# Substitutions in a minibinder against Plasmodium ovale ISP1

The target was the putative inner membrane complex sub-compartment protein 1 of Plasmodium ovale.

Target sequence: MGNILSCCSLDENKKYINDDEILETFSNSEINEFKKRLKNNIQIVVLLQDGTKLPCNLQANFNEKTLCISCHQKVRMINFSDIRSLLYGEEQLKRVETQANLINDNCCLALHLDDSGNCIPIKFGTVKEKNLFIFIMKDYKKNS

Starting binder: MKEEVKKLLKEVKKEFKKGKGSKKEIKKGLRLIFMYLFFSKDFSKKEKKYYIKEANKILKKLQ

Predicted starting complex, target first:
């Protein structure tokens, strides 16, 4: 039986991530403005397995199809192709194995990485930012 | 940074095995390990998995 490493405890048999459950529609202006913010960095919080809240910057490079998470002088690069799915909502997040409290905060999602079942829990500043991020990332997955 | 994670894990394991080790110091060491593993480029995917697994064993027992 597969032990879930890091911040991911999702059952492999439950592959359905709520791809179609973005409940908000966004105008092209809102999408484009948020894309500009992502290109310039937005502030997020990375939630480590022990519950540590690590303030970071998130930057997207849509040409190179990469995410960059940085804190001071340290950087983690994530290719869009490494992201198997986005986990959000109570039902998905409660299955992430972590000491961080993900489910009492509507600003949280987790990046479910394709290559080992690792999850990266992230807290955005607002629910709108989270939902715009989900929308944009799902849009890029559809057009790949 | 790989050597720093190795050293931290050894120290954390040593403090944990004493049975009298400070939970505060063990938690501090684990936090540094998770932070370094998150950002490190020096580890292969297999190596990161190993160190995360070892750190989580201790973290779970501290609950």
């Amino acid at each position: 039986m597969g032990n879930i490493l890091s911040c991911c405890s999702l059952d492999e048999n439950k592959k359905y991530i709520n791809d179609d459950e973005i409940l908000e529609t966004f105008s092209n202006s809102e999408i484009n403005e948020f894309k500009k913010r992502l290109k310039n960095n937005i502030q997020i919080v990375v939630l480590l397995q022990d519950g540590t809240k690590l303030p970071c910057n998130l930057q997207a490079n849509f040409n190179e199809k990469t995410l960059c998470i940085s804190c001071h002088q340290k950087v983690r690069m994530i290719n869009f192709s490494d992201i198997r799915s986005l986990l959000y909502g109570e039902e998905q997040l409660k299955r992430v194995e972590t000491q961080a409290n993900l489910i009492n905060d509507n600003c949280c999602l987790a990046l479910h990485l394709d290559d080992s079942g690792n999850c990266i829990p992230i807290k955005f500043g607002t629910v709108k930012e989270k939902n715009l991020f989900i929308f944009i990332m799902k849009d890029y997955k559809k057009n790949s | 940074m790989k050597e720093e994670v190795k050293k931290l894990l050894k120290e954390v394991k040593k403090e944990f095995k004493k049975g009298k080790g400070s939970k505060k110091e063990i938690k501090k060491g684990l936090r540094l390990i998770f932070m370094y593993l998150f950002f490190s480029k020096d580890f292969s995917k297999k190596e990161k998995k190993y160190y995360i697994k070892e750190a989580n064993k201790i973290l779970k027992k501290l609950q």

All structures and binding changes here were computed, not measured in the lab.

## Trial 1: F34M, K45Q, N56G

Binder F34 rested on target L48, Q49 and D50, K45 formed a salt bridge with target D115, and N56 grazed target Q49. The variant was predicted to be affinity-neutral, so the starting design remained the running best. M34 kept Q49 and D50, while Q45 lost the salt bridge, which was apparently dispensable.

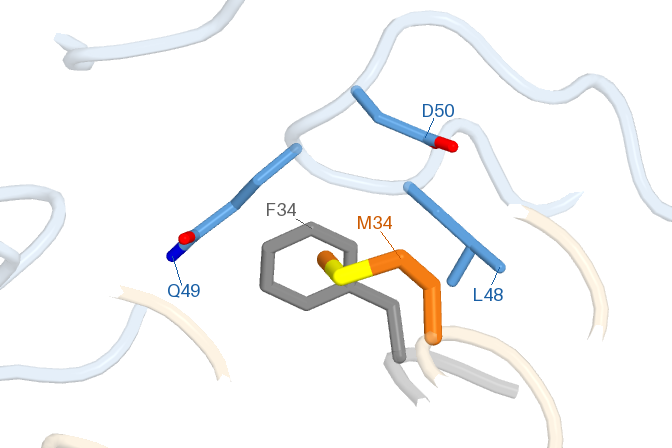
F34M beside target L48, Q49 and D50, with the old side chain gray, the new one orange and target residues blue. In every panel, a dashed line is a polar contact in that particular model; the text goes by what most predictions agree on, which may be fewer bonds.

## Trial 2: F38L, F39M, K41I

In the binder's second helix, F38 contacted target V46, I69, R76 and I120, and F39 contacted target L54, C71 and K74–R76. Binder K41 brushed target V75. Predicted affinity was lower. No reliable placement emerged, perhaps because both central rings went at once.

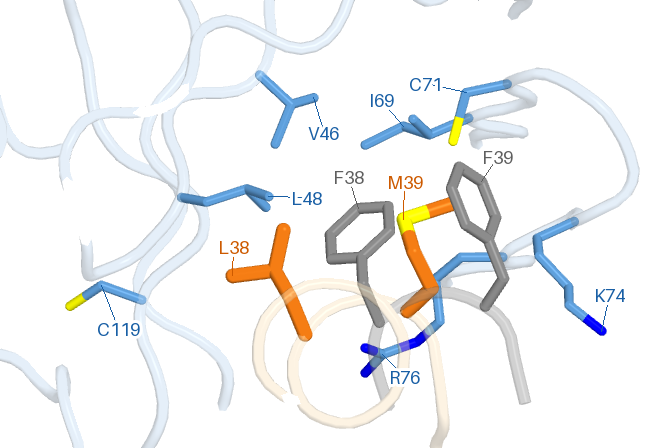
F39M and F38L near target V46, I69, C71 and R76.

## Trial 3: M1F, F38W, Q63K

Binder M1 touched target K74, F38 occupied the hydrophobic patch around target V46, and Q63 touched target Q99. With these substitutions, the modelled complex weakened. Its arrangement was uncertain. Tryptophan may have been too bulky, though it was not tested alone.

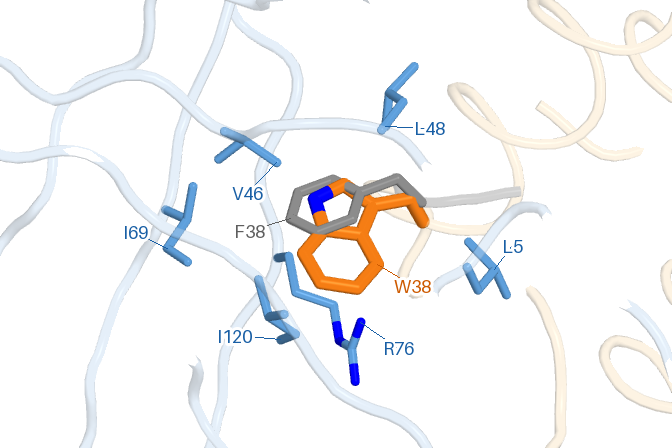
F38W near target V46, I69 and I120.

## Trial 4: M35V, F39L, K49W

Binder M35 and F39 both leaned on target L54, while K49 skimmed target L5. Predicted binding dropped. The binder found no convincing position, possibly because the shorter V35 and L39 left gaps.

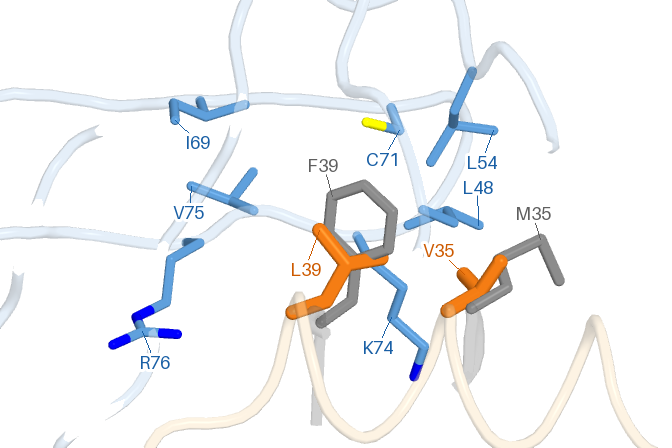
F39L and M35V near target L54, C71 and V75.

## Trial 5: F39V, K45R, K60N

Binder F39 lay against target C71 and K74–R76, K45 paired with target D115, and K60 had no consistent partner. According to the prediction, this variant bound worse than the running best. The docking was unreliable. Since arginine preserved the charge, losing the ring seemed the likelier cause.

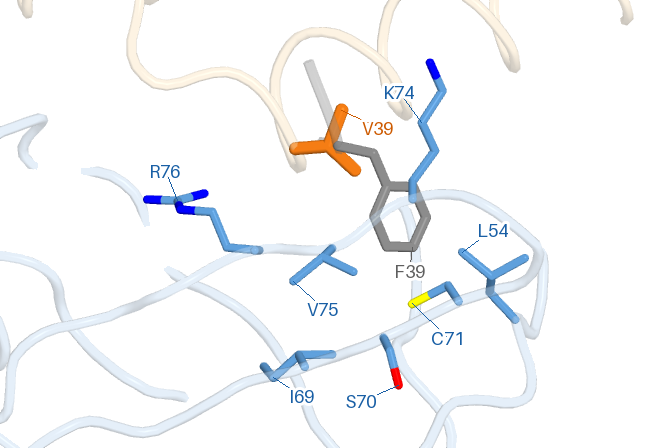
F39V near target L54, C71 and K74–R76.

## Trial 6: F34I, K45Q, Q63N

Binder F34 covered target L48–D50, K45 met target D115, and Q63 met target Q99. The binder ended up with worse predicted binding and no dependable placement. K45Q had been tolerated in trial 1, so suspicion fell on Q63N or on isoleucine, whose branched shape might fit poorly at 34.

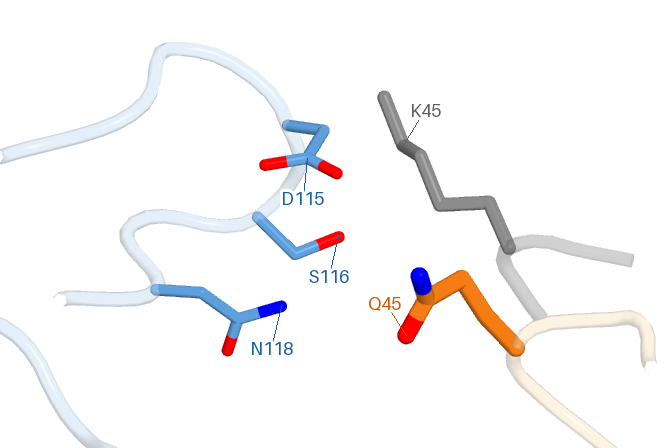
K45Q near target D115, S116 and N118.

## Trial 7: F34L, F39D, K60E

Binder F34 sat on target L48–D50, F39 reached target L54 and V75, and K60 had no regular contact. The combination was computed to be affinity-reducing. No trustworthy complex resulted, plausibly because aspartate brought charge to a largely nonpolar spot.

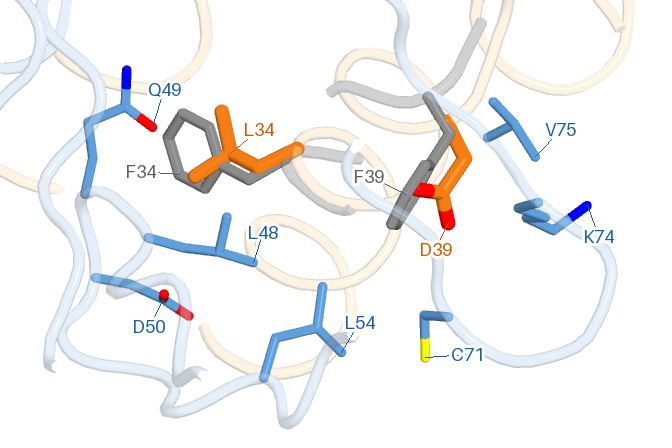
F39D and F34L overlaid on the earlier design's pose, near target L48, L54 and V75.

## Trial 8: F38L

Binder F38 nestled among target V46, I69, R76 and I120. Predicted affinity was similar, and the running best stood. The binder shifted, with L38 touching I120 and hydrogen-bonding to R76 through the backbone. Leucine apparently sufficed, pointing to F39M or K41I as contributors in trial 2.

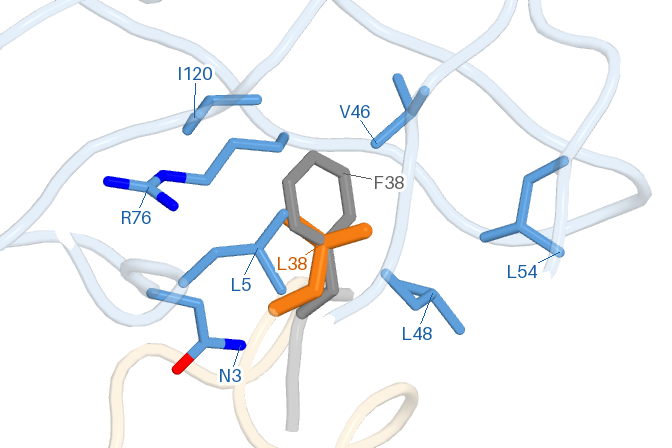
F38L near target V46, R76 and I120.

## Trial 9: K41M, K49F, Q63H

Binder K41 and K49 lightly touched target V75 and L5, respectively, and Q63 rested on target Q99. The modelled complex held about as before, so nothing was carried forward. F49 settled against L5, but M41 lost contact and H63 only grazed Q99. These changes were perhaps too peripheral to matter.

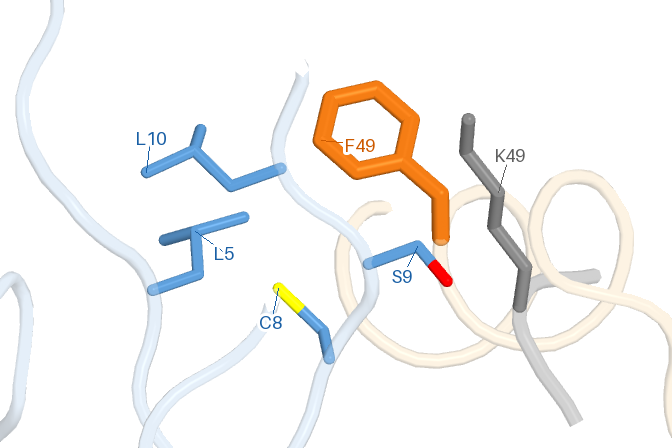
K49F near target L5, C8 and L10.

## Trial 10: M35I

Binder M35, in the second helix, contacted target L54. Predicted binding rose sharply, and this variant became the running best. I35 reached both target L48 and L54. A less flexible hydrophobic side chain may have seated the helix better against these leucines.

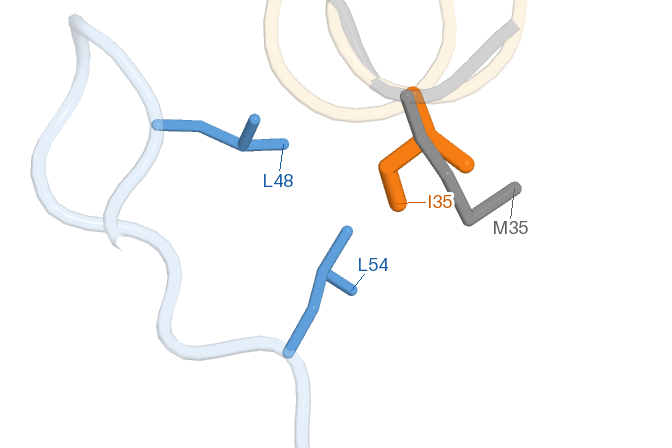
M35I beside target L48 and L54.

## Trial 11: F34Y, K48R, I52Y

Binder F34 lay on target L48–D50, while K48 and I52, in the third helix, had no lasting contacts. The prediction had this variant binding better, making it the running best. Y34 kept the same partners, and Y52 reached target Q49 and N118. That added surface may have outweighed R48 approaching the positive target R76 and I35 leaving target L48, though no substitution was isolated.

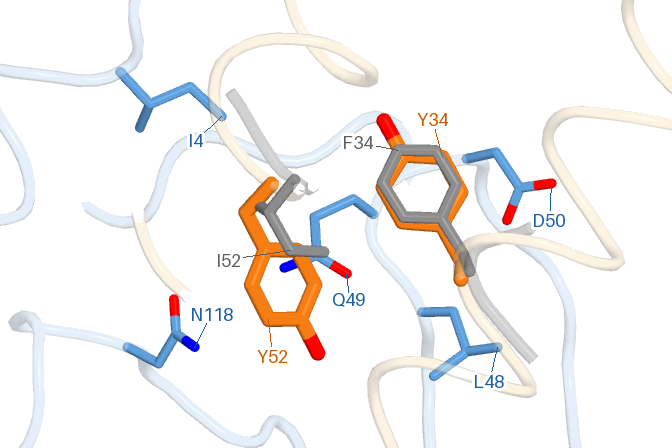
F34Y and I52Y near target L48, Q49, D50 and N118.

## Trial 12: Y36R, F38T, F39Y

Binder Y36 had no steady partner. F38 filled the patch around target V46 and I120, and F39 lay along target C71 and K74–R76. Predicted binding ended up far worse, with no credible docking. Adding hydroxyls at both hydrophobic anchors may have been costly.

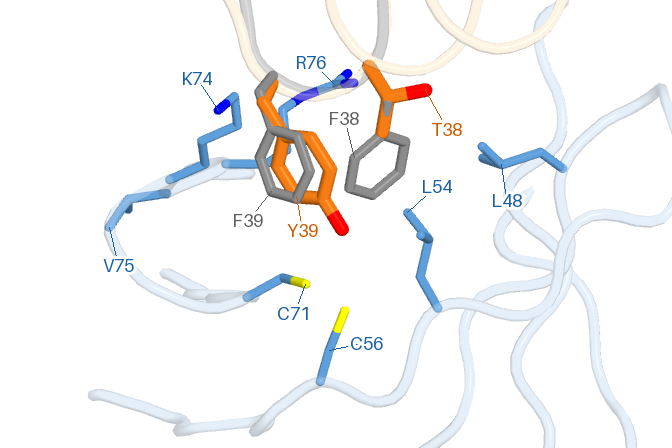
F39Y and F38T overlaid on the earlier design's pose, near target L48, L54, C71 and V75.

## Trial 13: F38A, K45I, Q63H

Binder F38 contacted target V46, L48, I69, R76 and I120, K45 touched target D115, and Q63 skimmed target Q99. The set was predicted to be strongly affinity-reducing. I45 touched target G117 instead, and H63 still skimmed Q99. A38 kept only the backbone hydrogen bond to R76, so the vacated hydrophobic patch was the likely problem.

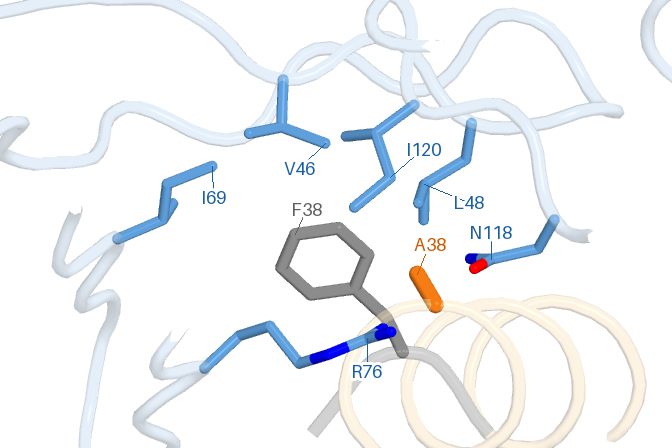
F38A near target V46, L48, I69 and I120.

## Trial 14: F38L, S40A, K41Q

Binder F38 occupied that same patch, while loop residues S40 and K41 made no persistent contact. Computed affinity was higher, and this became the running best. L38 retained target V46, I120 and the backbone bond to R76, while A40 stayed free. Q41 lay against target R76 and M77, hydrogen-bonding to the M77 backbone. Since F38L alone had been neutral on the starting design, a neutral, polar residue beside R76 plausibly helped.

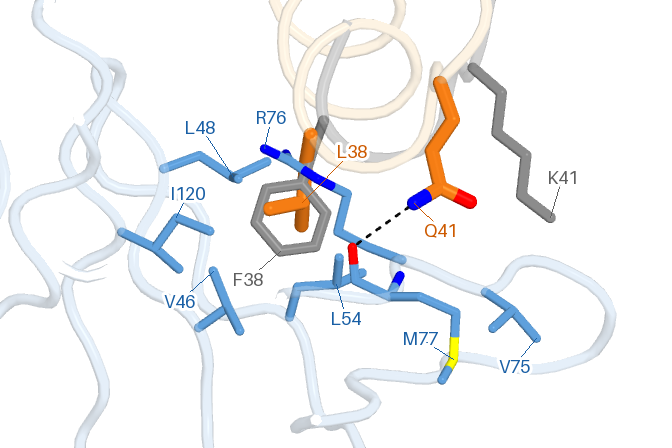
F38L and K41Q near target V46, R76, M77 and I120.

## Trial 15: K46E, K49R, Q63N

Binder K46 had no stable partner, K49 formed a salt bridge with target E12 and touched target S116, and Q63 grazed target Q99. The predicted complex remained about as strong, leaving the running best unchanged. R49 only brushed target S116 and G117, and Q41 lost its hydrogen bond to target M77. Neither that bond nor the salt bridge seemed essential.

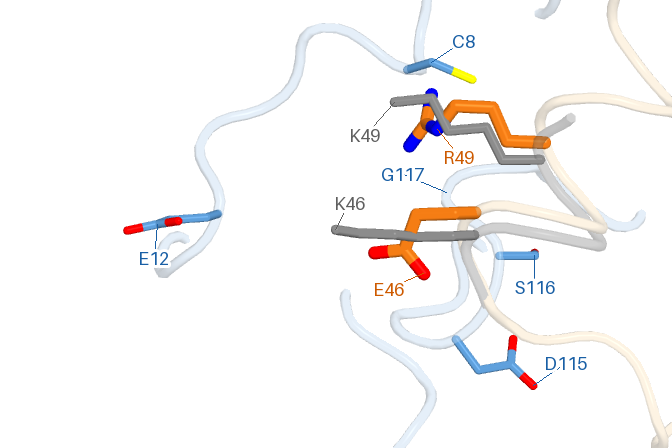
K49R and K46E, with target E12, S116 and G117.

## Trial 16: K46E

Binder K46, in the third helix, had no consistent target contact. Predicted binding stayed level, and the substitution was not kept. E46 also lacked a partner, which probably made the charge reversal harmless. Binder K60 lost its salt bridge with target E97 at no evident cost.

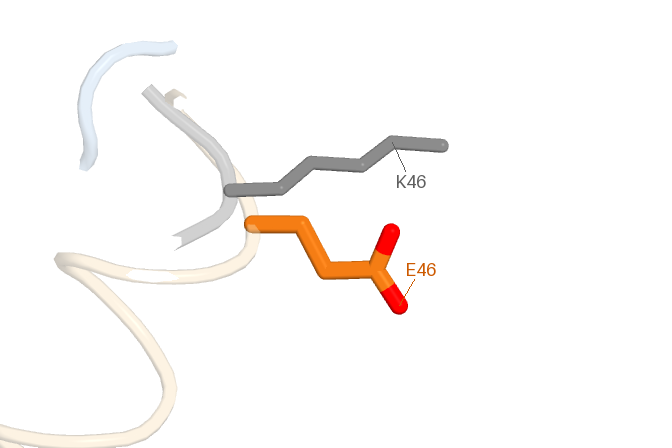
K46E, with no target residue close enough to draw.

## Trial 17: L38E

Binder L38 rested on target V46 and I120, with a backbone hydrogen bond to target R76. According to the prediction, the variant bound far worse. E38 kept those contacts and added target L48, although binder K60 lost target E97. Burying a carboxylate among hydrophobic residues likely cost more than the nearby R76 could repay.

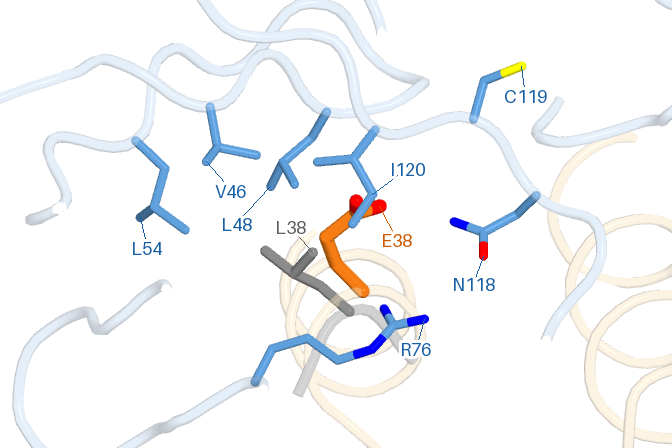
L38E near target V46, L48, R76 and I120.

## What the predictions favor

The overall best came from trial 14 and carried F34Y, M35I, F38L, S40A, K41Q, K48R and I52Y. It was predicted to bind far better than the start, with a confidently modelled interface.

Final binder: MKEEVKKLLKEVKKEFKKGKGSKKEIKKGLRLIYIYLLFAQDFSKKERKYYYKEANKILKKLQ

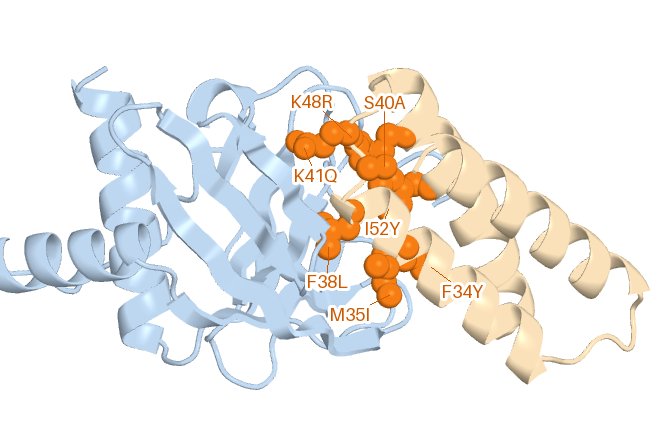
The final complex, with the target pale blue, the binder pale orange and substituted side chains as orange spheres.

The predictions favored a hydrophobic core on the binder's second helix. Position 38 suited leucine or phenylalanine against target V46 and I120. Phenylalanine looked safest at 39, along target L54, C71 and K74–R76: every replacement fared worse, though always alongside other substitutions. Isoleucine at 35 gave the clearest single gain, but in the final model it touched target K74 instead of the leucines, leaving the reason uncertain.

Around that core, the favored combinations placed tyrosine at 34 over target L48–D50, tyrosine at 52 by target Q49 and N118, and glutamine at 41 by target R76 and M77. Peripheral salt bridges seemed to matter little. Above all, the predictions argued against charge at 38 and, less conclusively, against small, polar or oversized side chains there, or giving up F39.